Q: The site on this bacterial YafQ family toxin, from a type II toxin-antitoxin system, mixes leucine, isoleucine and proline with charged and polar side chains. How can a nanobody cover the greasy parts without stranding a charge away from water or a partner?

The target sequence is: MRRAKYTTRFSKDLKREGKSPNNKELELRLQPIIDLLCEDQELPPQLHDHALIGEFLGWRELHVKPDLLLIYKKVGEEWLELLRLGSHSEIFG

The starting nanobody is: QLQLVESGGGLVQPGGSLRLSCEASGFDFSGNTMGWYRQAPGKQRELVAFIRSDGSTNYADSVKGRFTISRDNAKNTVYLQMNSLRPEDTAIYYCATAMLDYSSGDPVKAYWGKGTPVTVSS

Here is the predicted structure of the unmutated complex.
Amino acid sequence: MRRAKYTTRFSKDLKREGKSPNNKELELRLQPIIDLLCEDQELPPQLHDHALIGEFLGWRELHVKPDLLLIYKKVGEEWLELLRLGSHSEIFG
Amino acid sequence: QLQLVESGGGLVQPGGSLRLSCEASGFDFSGNTMGWYRQAPGKQRELVAFIRSDGSTNYADSVKGRFTISRDNAKNTVYLQMNSLRPEDTAIYYCATAMLDYSSGDPVKAYWGKGTPVTVSS
């Protein structure tokens, strides 16, 4: 089982996104997804999990909901690094 | 059916301590992150702490060093030990968990207990 690392940028993203009225209790609502990732369990296909390419090689993206993306990276067998949280335009725009 | 039942709230003087308990049923408790939230009158519900299945924890800055979250998987129970209580800790405290649920418009559904009130007053 991996341990989750909240990067500084992810923590700022989480605070920003949690202020939206559409994202109440976002910290709690992310936990089932983080649990699956830490346990290396198969993800529901609705998360649309996939590898990123180009300058983001080695990073992965999934959709918490249609326009709320979680960007993460698994490091070895021990860590899950949470990198970004936000809309596509916020992260990539 | 998923149930979360909090207990242990009450009236306490500043500097005092309380231990909250939450008994859980109707889901795989040991595989899920559990959390405590609180809501003071006229304020939004805010995170207090959560504890993951591996025992790792996260705390709101306002409670670090004073509150300790723990779990007992054999009893399906999560605890919040609250020490050095202050009047600003006065709130209803809620046990919480979340699950993926693609059968509704909200894919990550939160579940809440009814809450246990905590009052810190001189």
């Amino acid at each position: 089982m991996r341990r989750a690392k909240y990067t500084t940028r992810f923590s700022k993203d989480l605070k920003r996104e949690g202020k939206s009225p559409n994202n109440k209790e976002l910290e709690l609502r992310l936990q089932p997804i983080i649990d699956l990732l830490c346990e290396d369990q198969e993800l529901p296909p609705q998360l649309h999990d996939h590898a990123l390419i180009g300058e983001f090689l080695g990073w992965r993206e999934l959709h918490v909901k249609p326009d709320l993306l979680l960007i993460y990276k698994k490091v070895g067998e021990e860590w899950l690094e949470l990198l970004r949280l936000g809309s596509h335009s916020e992260i990539f725009g | 059916q998923l149930q979360l039942v909090e207990s242990g709230g009450g009236l306490v003087q500043p500097g005092g301590s309380l231990r909250l308990s939450c008994e859980a049923s109707g889901f795989d408790f040991s595989g899920n992150t559990m959390g405590w939230y609180r809501q003071a009158p006229g304020k939004q519900r805010e995170l207090v702490a959560f504890i993951r299945s591996d025992g790792s924890t996260n705390y709101a800055d306002s409670v670090k060093g004073r509150f300790t979250i723990s779990r007992d998987n054999a009893k399906n129970t999560v605890y919040l030990q609250m020490n050095s209580l202050r009047p600003e800790d006065t709130a209803i405290y809620y046990c919480a968990t979340a699950m993926l649920d693609y059968s509704s418009g909200d894919p990550v559904k939160a579940y809440w207990g009814k809450g246990t009130p905590v009052t810190v007053s001189s």

A: Comparing candidates helps, each against its parent, the best design up to that point. Every structure here is predicted, and every verdict on binding is computed from those models, not measured.

Q: What does R52Q in the binder's CDR2 do?

A: Computed binding stays about level, so the parent is kept. Arginine hydrogen-bonds to target Q31 and forms a salt bridge with target D35, whereas glutamine only grazes them. Those polar links seem dispensable in this setting.

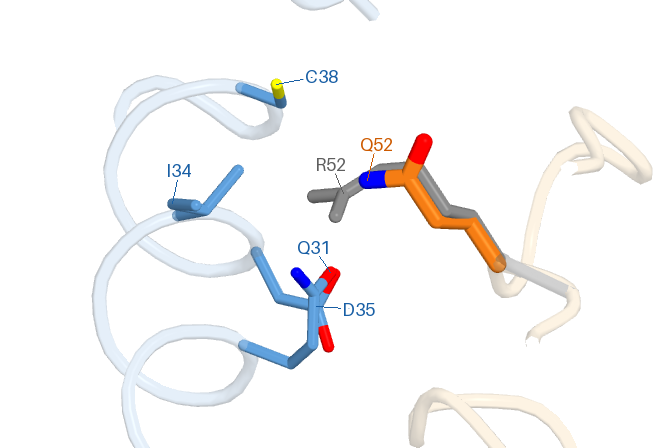
R52Q beside target Q31, I34, D35 and C38, with the old side chain gray, the new one orange and target residues blue. Dashes in these pictures mark polar contacts in a single prediction; the description keeps to bonds found in a majority of the models.

Q: How about S53K/L100I?

A: This candidate is predicted to bind about as tightly as the parent and is set aside. Unlike serine, the lysine rests against target D35 and pairs with E39. In CDR3, isoleucine keeps target P44 and exchanges I33 for P32 and L36. Losses elsewhere, including binder T33's hydrogen bond to target D35, may offset the gains.

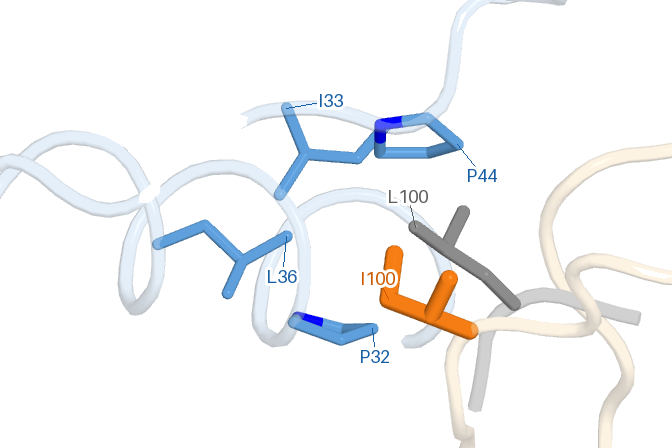
L100I with target P32, I33, L36 and P44.

Q: And M99L/P107G/A110V, all in CDR3?

A: Computed binding goes up sharply, and this becomes the parent. Valine lies against target R29 as alanine does, while the other changed positions make little contact. The pose shifts, however: binder L100 gains target P32 and L36, and binder Y102 gains a backbone hydrogen bond to target Q46. Reseating the loop may be the benefit, but no single change can take the credit.

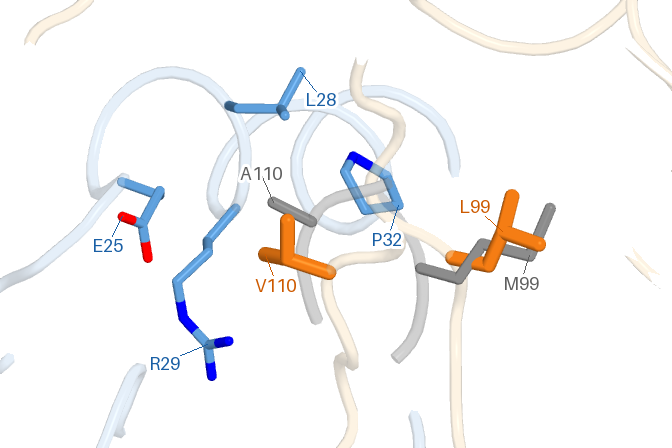
A110V and M99L near target E25, L28, R29 and P32.

Q: What does S53K do alone on this parent?

A: It is predicted to stabilize the complex and is carried forward. Serine has no lasting contact, whereas lysine forms a salt bridge with target E39, plausibly because it offers both reach and a positive charge. Binder F50 also gains contact with target E27, and binder D101 a backbone hydrogen bond to target Q46.

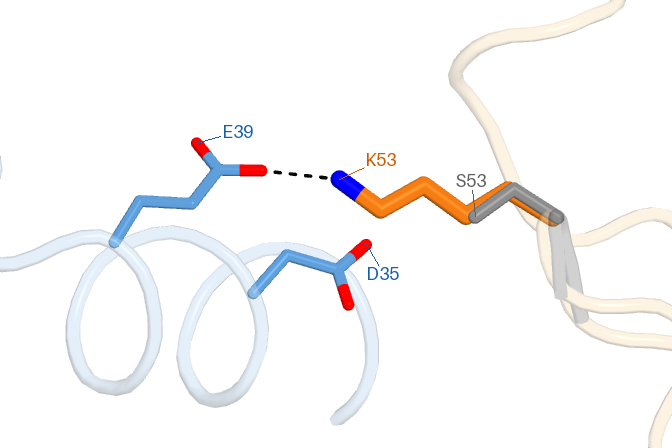
S53K alongside target D35 and E39.

Q: What comes of F50Y/T97M?

A: The candidate is predicted to bind far more weakly and is dropped. Tyrosine covers target E27 and Q31 just as phenylalanine does, and binder position 97 still only brushes target L28. Hydrogen bonds from binder D101 to target Q46 and binder Y102 to the target E42 backbone disappear, but the local contacts do not explain so large a fall.

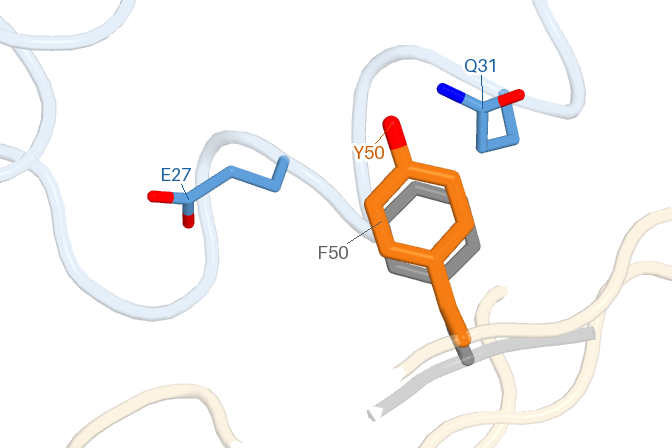
F50Y next to target E27 and Q31.

Q: What about S104P?

A: Computed binding goes down, so serine stays. Its backbone hydrogen bond to target Q46 is lost, although binder S103 picks one up. Proline lacks an amide hydrogen and restricts the backbone, and either property could be the trouble.

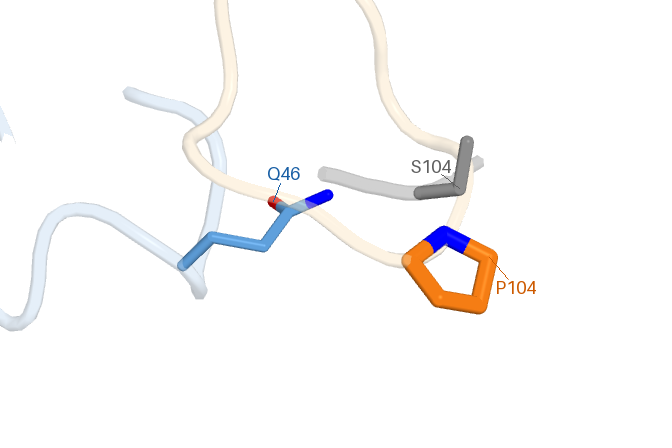
S104P and target Q46.

Q: How does K53S/V110S compare?

A: It is predicted to destabilize the complex, and the parent stands. The salt bridge to target E39 vanishes, and binder position 110 now hydrogen-bonds to target E25 and R29 instead of packing against them. Such bonds compete with water and may not repay the losses, though the two changes are not separated here.

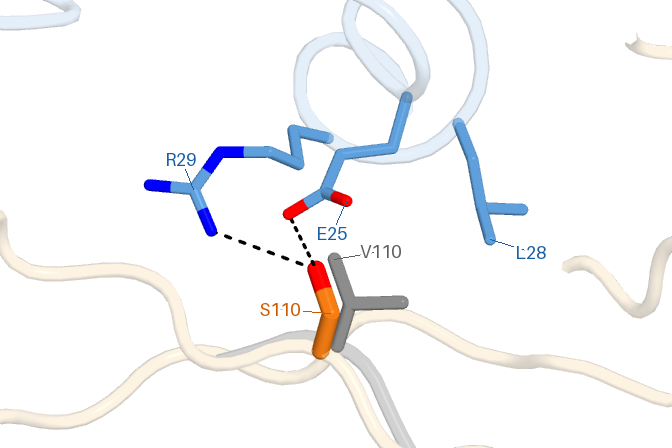
V110S among target E25, L28 and R29.

Q: What happens with A98V?

A: Predicted binding is weaker, so alanine remains. Both side chains sit against target L28 and P32, so the added bulk finds no new partner. Meanwhile binder Y102 loses its bond to target E42, and binder V110 loses target E25. A branched residue may crowd this spot and nudge the loop.

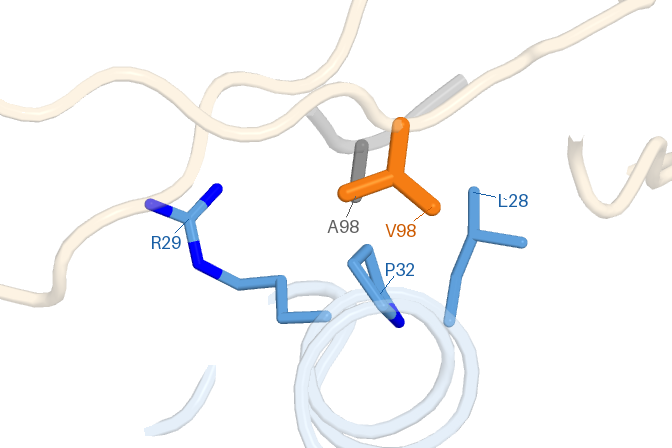
A98V facing target L28, R29 and P32.

Q: And G107K?

A: This candidate is predicted to bind more weakly and is not kept. Lysine lies against target Q46 and L47, where glycine makes hardly any contact. Yet binder L100 loses target P44, binder Q44 loses target P21, and binder D101 loses its bond to target Q46. Accommodating the long side chain seems to cost contacts elsewhere.

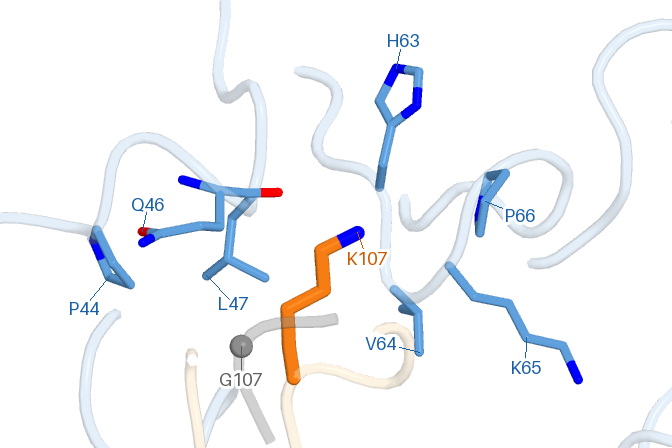
G107K with nearby target residues, including P44, Q46, L47 and K65.

Q: What does K53S/A98V/G105D give?

A: Computed binding goes down, leaving the parent in place. The target E39 salt bridge is lost, valine meets the same target L28 and P32 as alanine, and aspartate, like glycine, scarcely reaches target Q46. A new salt bridge between binder D61 and target K15 apparently cannot compensate.

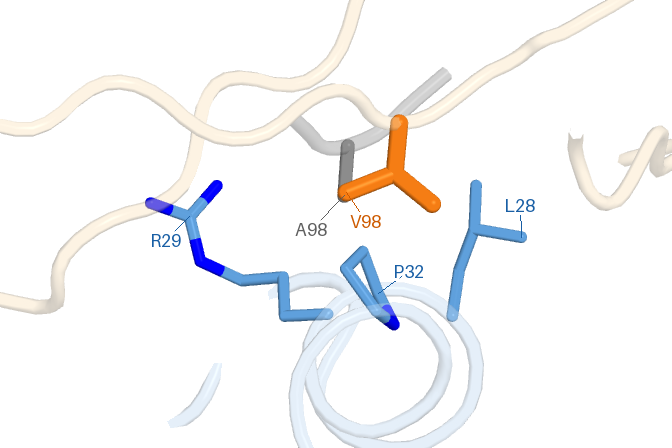
A98V shown with target L28, R29 and P32.

Q: How does T33I/R52K/D106G fare?

A: It is predicted to destabilize the complex and is discarded. Binder position 33 keeps target L28 and Q31. The lysine hydrogen-bonds to target Y6 and merely leans on Q31, arginine's hydrogen-bond partner. Glycine gives up the aspartate's salt bridge to target R29, a plausible cost that this combination cannot isolate.

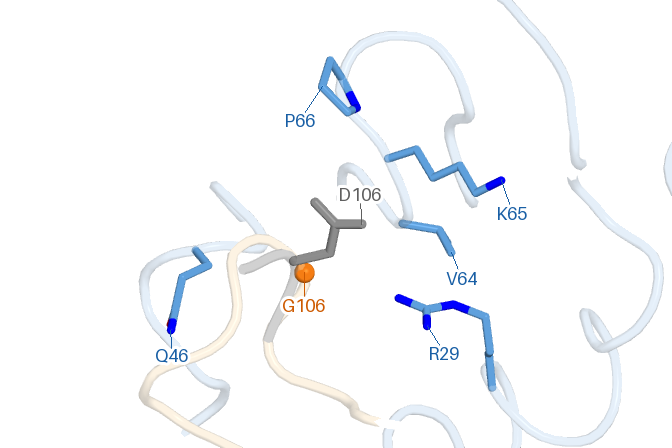
D106G near target R29, Q46, V64, K65 and P66.

Q: What about F50S/A98D?

A: Computed binding goes down steeply, and neither change is kept. The models settle on no reliable arrangement, so the new contacts are unknown. In the parent, the phenylalanine covers target E27 and Q31, and the alanine meets target L28 and P32. Removing the ring while putting a charge against nonpolar side chains is a likely mismatch.

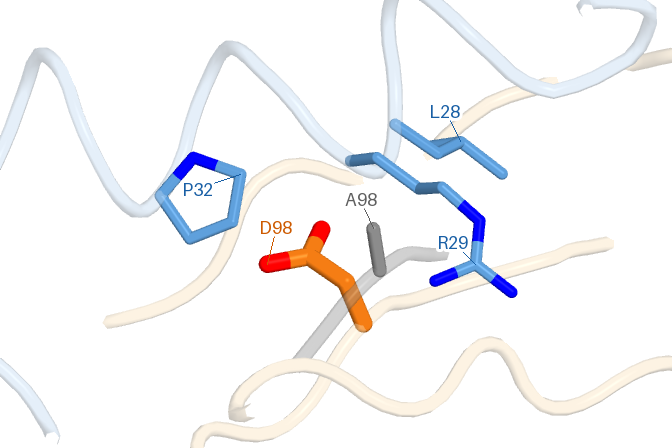
A98D with target L28, R29 and P32.

Q: What is the effect of K53M?

A: The candidate is predicted to bind more weakly, so lysine stays. Methionine touches target M1 and D35 but cannot form the salt bridge to E39. Binder R52 and D61 gain salt bridges, while CDR3 loses contacts with target P44 and Q46. Since methionine is also long, lysine's charge appears to matter.

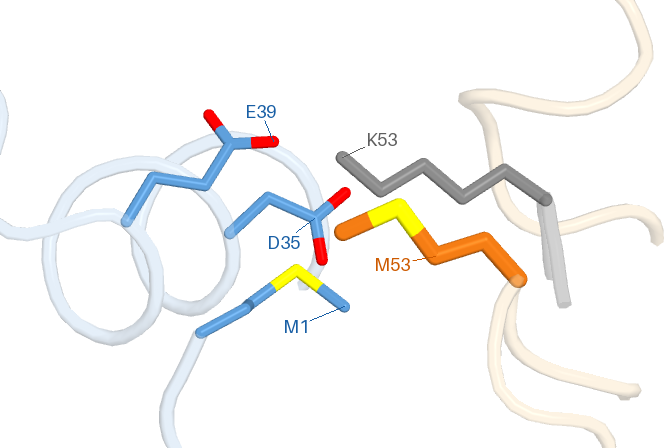
K53M beside target M1, D35 and E39.

Q: And L100I/G105P?

A: This pair is predicted to bind more tightly and becomes the parent. Isoleucine meets the same target P32, L36 and P44 as leucine, and proline, like glycine, only skims target Q46. Binder Y102 gains target P45, although hydrogen bonds from binder D101 and Y102 are lost. The contacts give no clear explanation; a closer fit or a stiffer loop is possible.

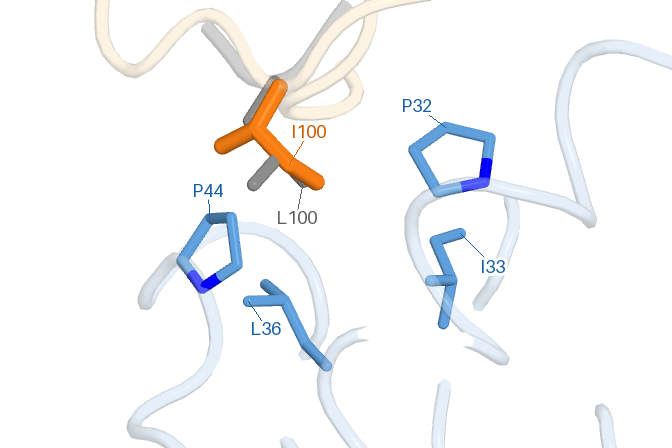
L100I against target P32, I33, L36 and P44.

Q: What does K53S/I100L do from there?

A: Computed binding goes down, and the parent holds. Leucine keeps isoleucine's partners, but serine loses target E39, and binder F50 loses target E27. This fits the earlier benefit of lysine alone, without settling what isoleucine contributes.

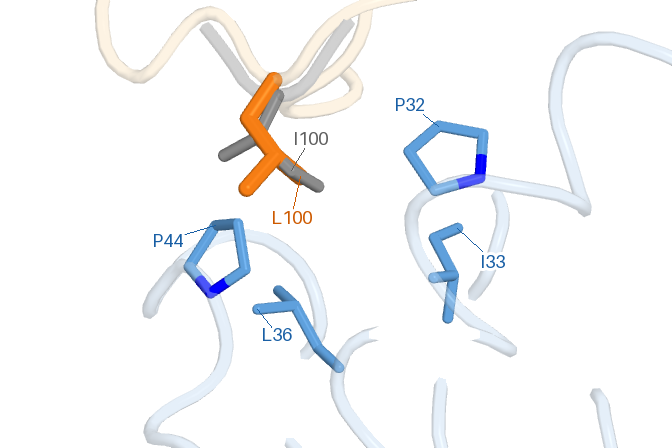
I100L amid target P32, I33, L36 and P44.

Q: How about P105S?

A: Predicted binding is essentially unchanged, so proline is retained. Either residue makes only glancing contact with target Q46. The proline ring therefore seems unnecessary for the earlier gain, which could come from isoleucine, from replacing a flexible glycine, or from both.

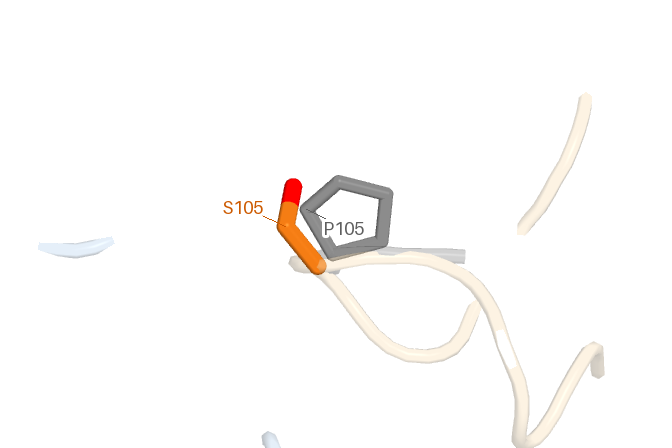
P105S, with no target residue close enough to be drawn.

Q: What happens with A98I/Y102I/V108I?

A: It is predicted to destabilize the complex greatly and is rejected. Binder position 98 adds target R29 to L28 and P32. Binder position 102 keeps its backbone bond to target Q46 but loses P44 and P45, prolines that suit an aromatic face. Binder position 108 still touches target R29 but loses its backbone bond there, along with target P32 and I33. Crowding and loss of the ring could both contribute.

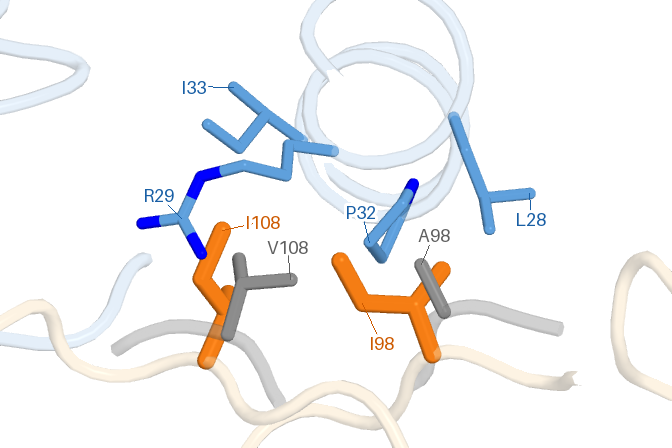
A98I and V108I with target L28, R29, P32 and I33.

Q: Which design is best overall?

A: The one carrying S53K/M99L/L100I/G105P/P107G/A110V, which is predicted to bind far more tightly than the start, with a confidently modelled interface.

Its sequence is: QLQLVESGGGLVQPGGSLRLSCEASGFDFSGNTMGWYRQAPGKQRELVAFIRKDGSTNYADSVKGRFTISRDNAKNTVYLQMNSLRPEDTAIYYCATALIDYSSPDGVKVYWGKGTPVTVSS

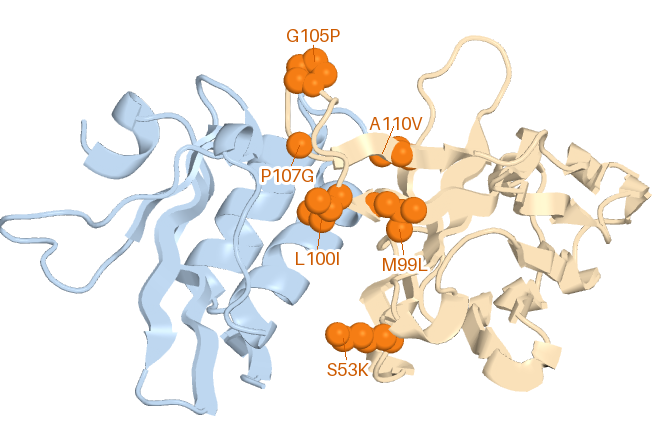
The whole final complex, with the target pale blue, the binder pale orange and side chains that differ from the start as orange spheres.

Q: So what does this target want from a binder?

A: The predictions favor a closely fitted, largely nonpolar CDR3 surface. That means small A98 against target L28 and P32, aliphatic I100 against target P32, L36 and P44, aromatic Y102 over target P44 and P45, and valines at 108 and 110 along target R29. Backbone hydrogen bonds tie binder Y102 and S104 to target Q46, and binder V108 to target R29.

Around this patch they favor complementary charges, most clearly binder K53 with target E39. Binder D106 also pairs with target R29, and binder D61 with target K15, though neither is tested alone. Binder F50 supplies a ring over target E27 and Q31, while binder position 105 accepts proline or serine.

On the binder, the predictions argue against extra bulk at 98, proline at 104, lysine at 107 and losing the charge at 53. Combinations that replace F50 or Y102, or put a charge at 98, fare especially poorly. New contacts seem to help only when the rest of the interface stays well seated.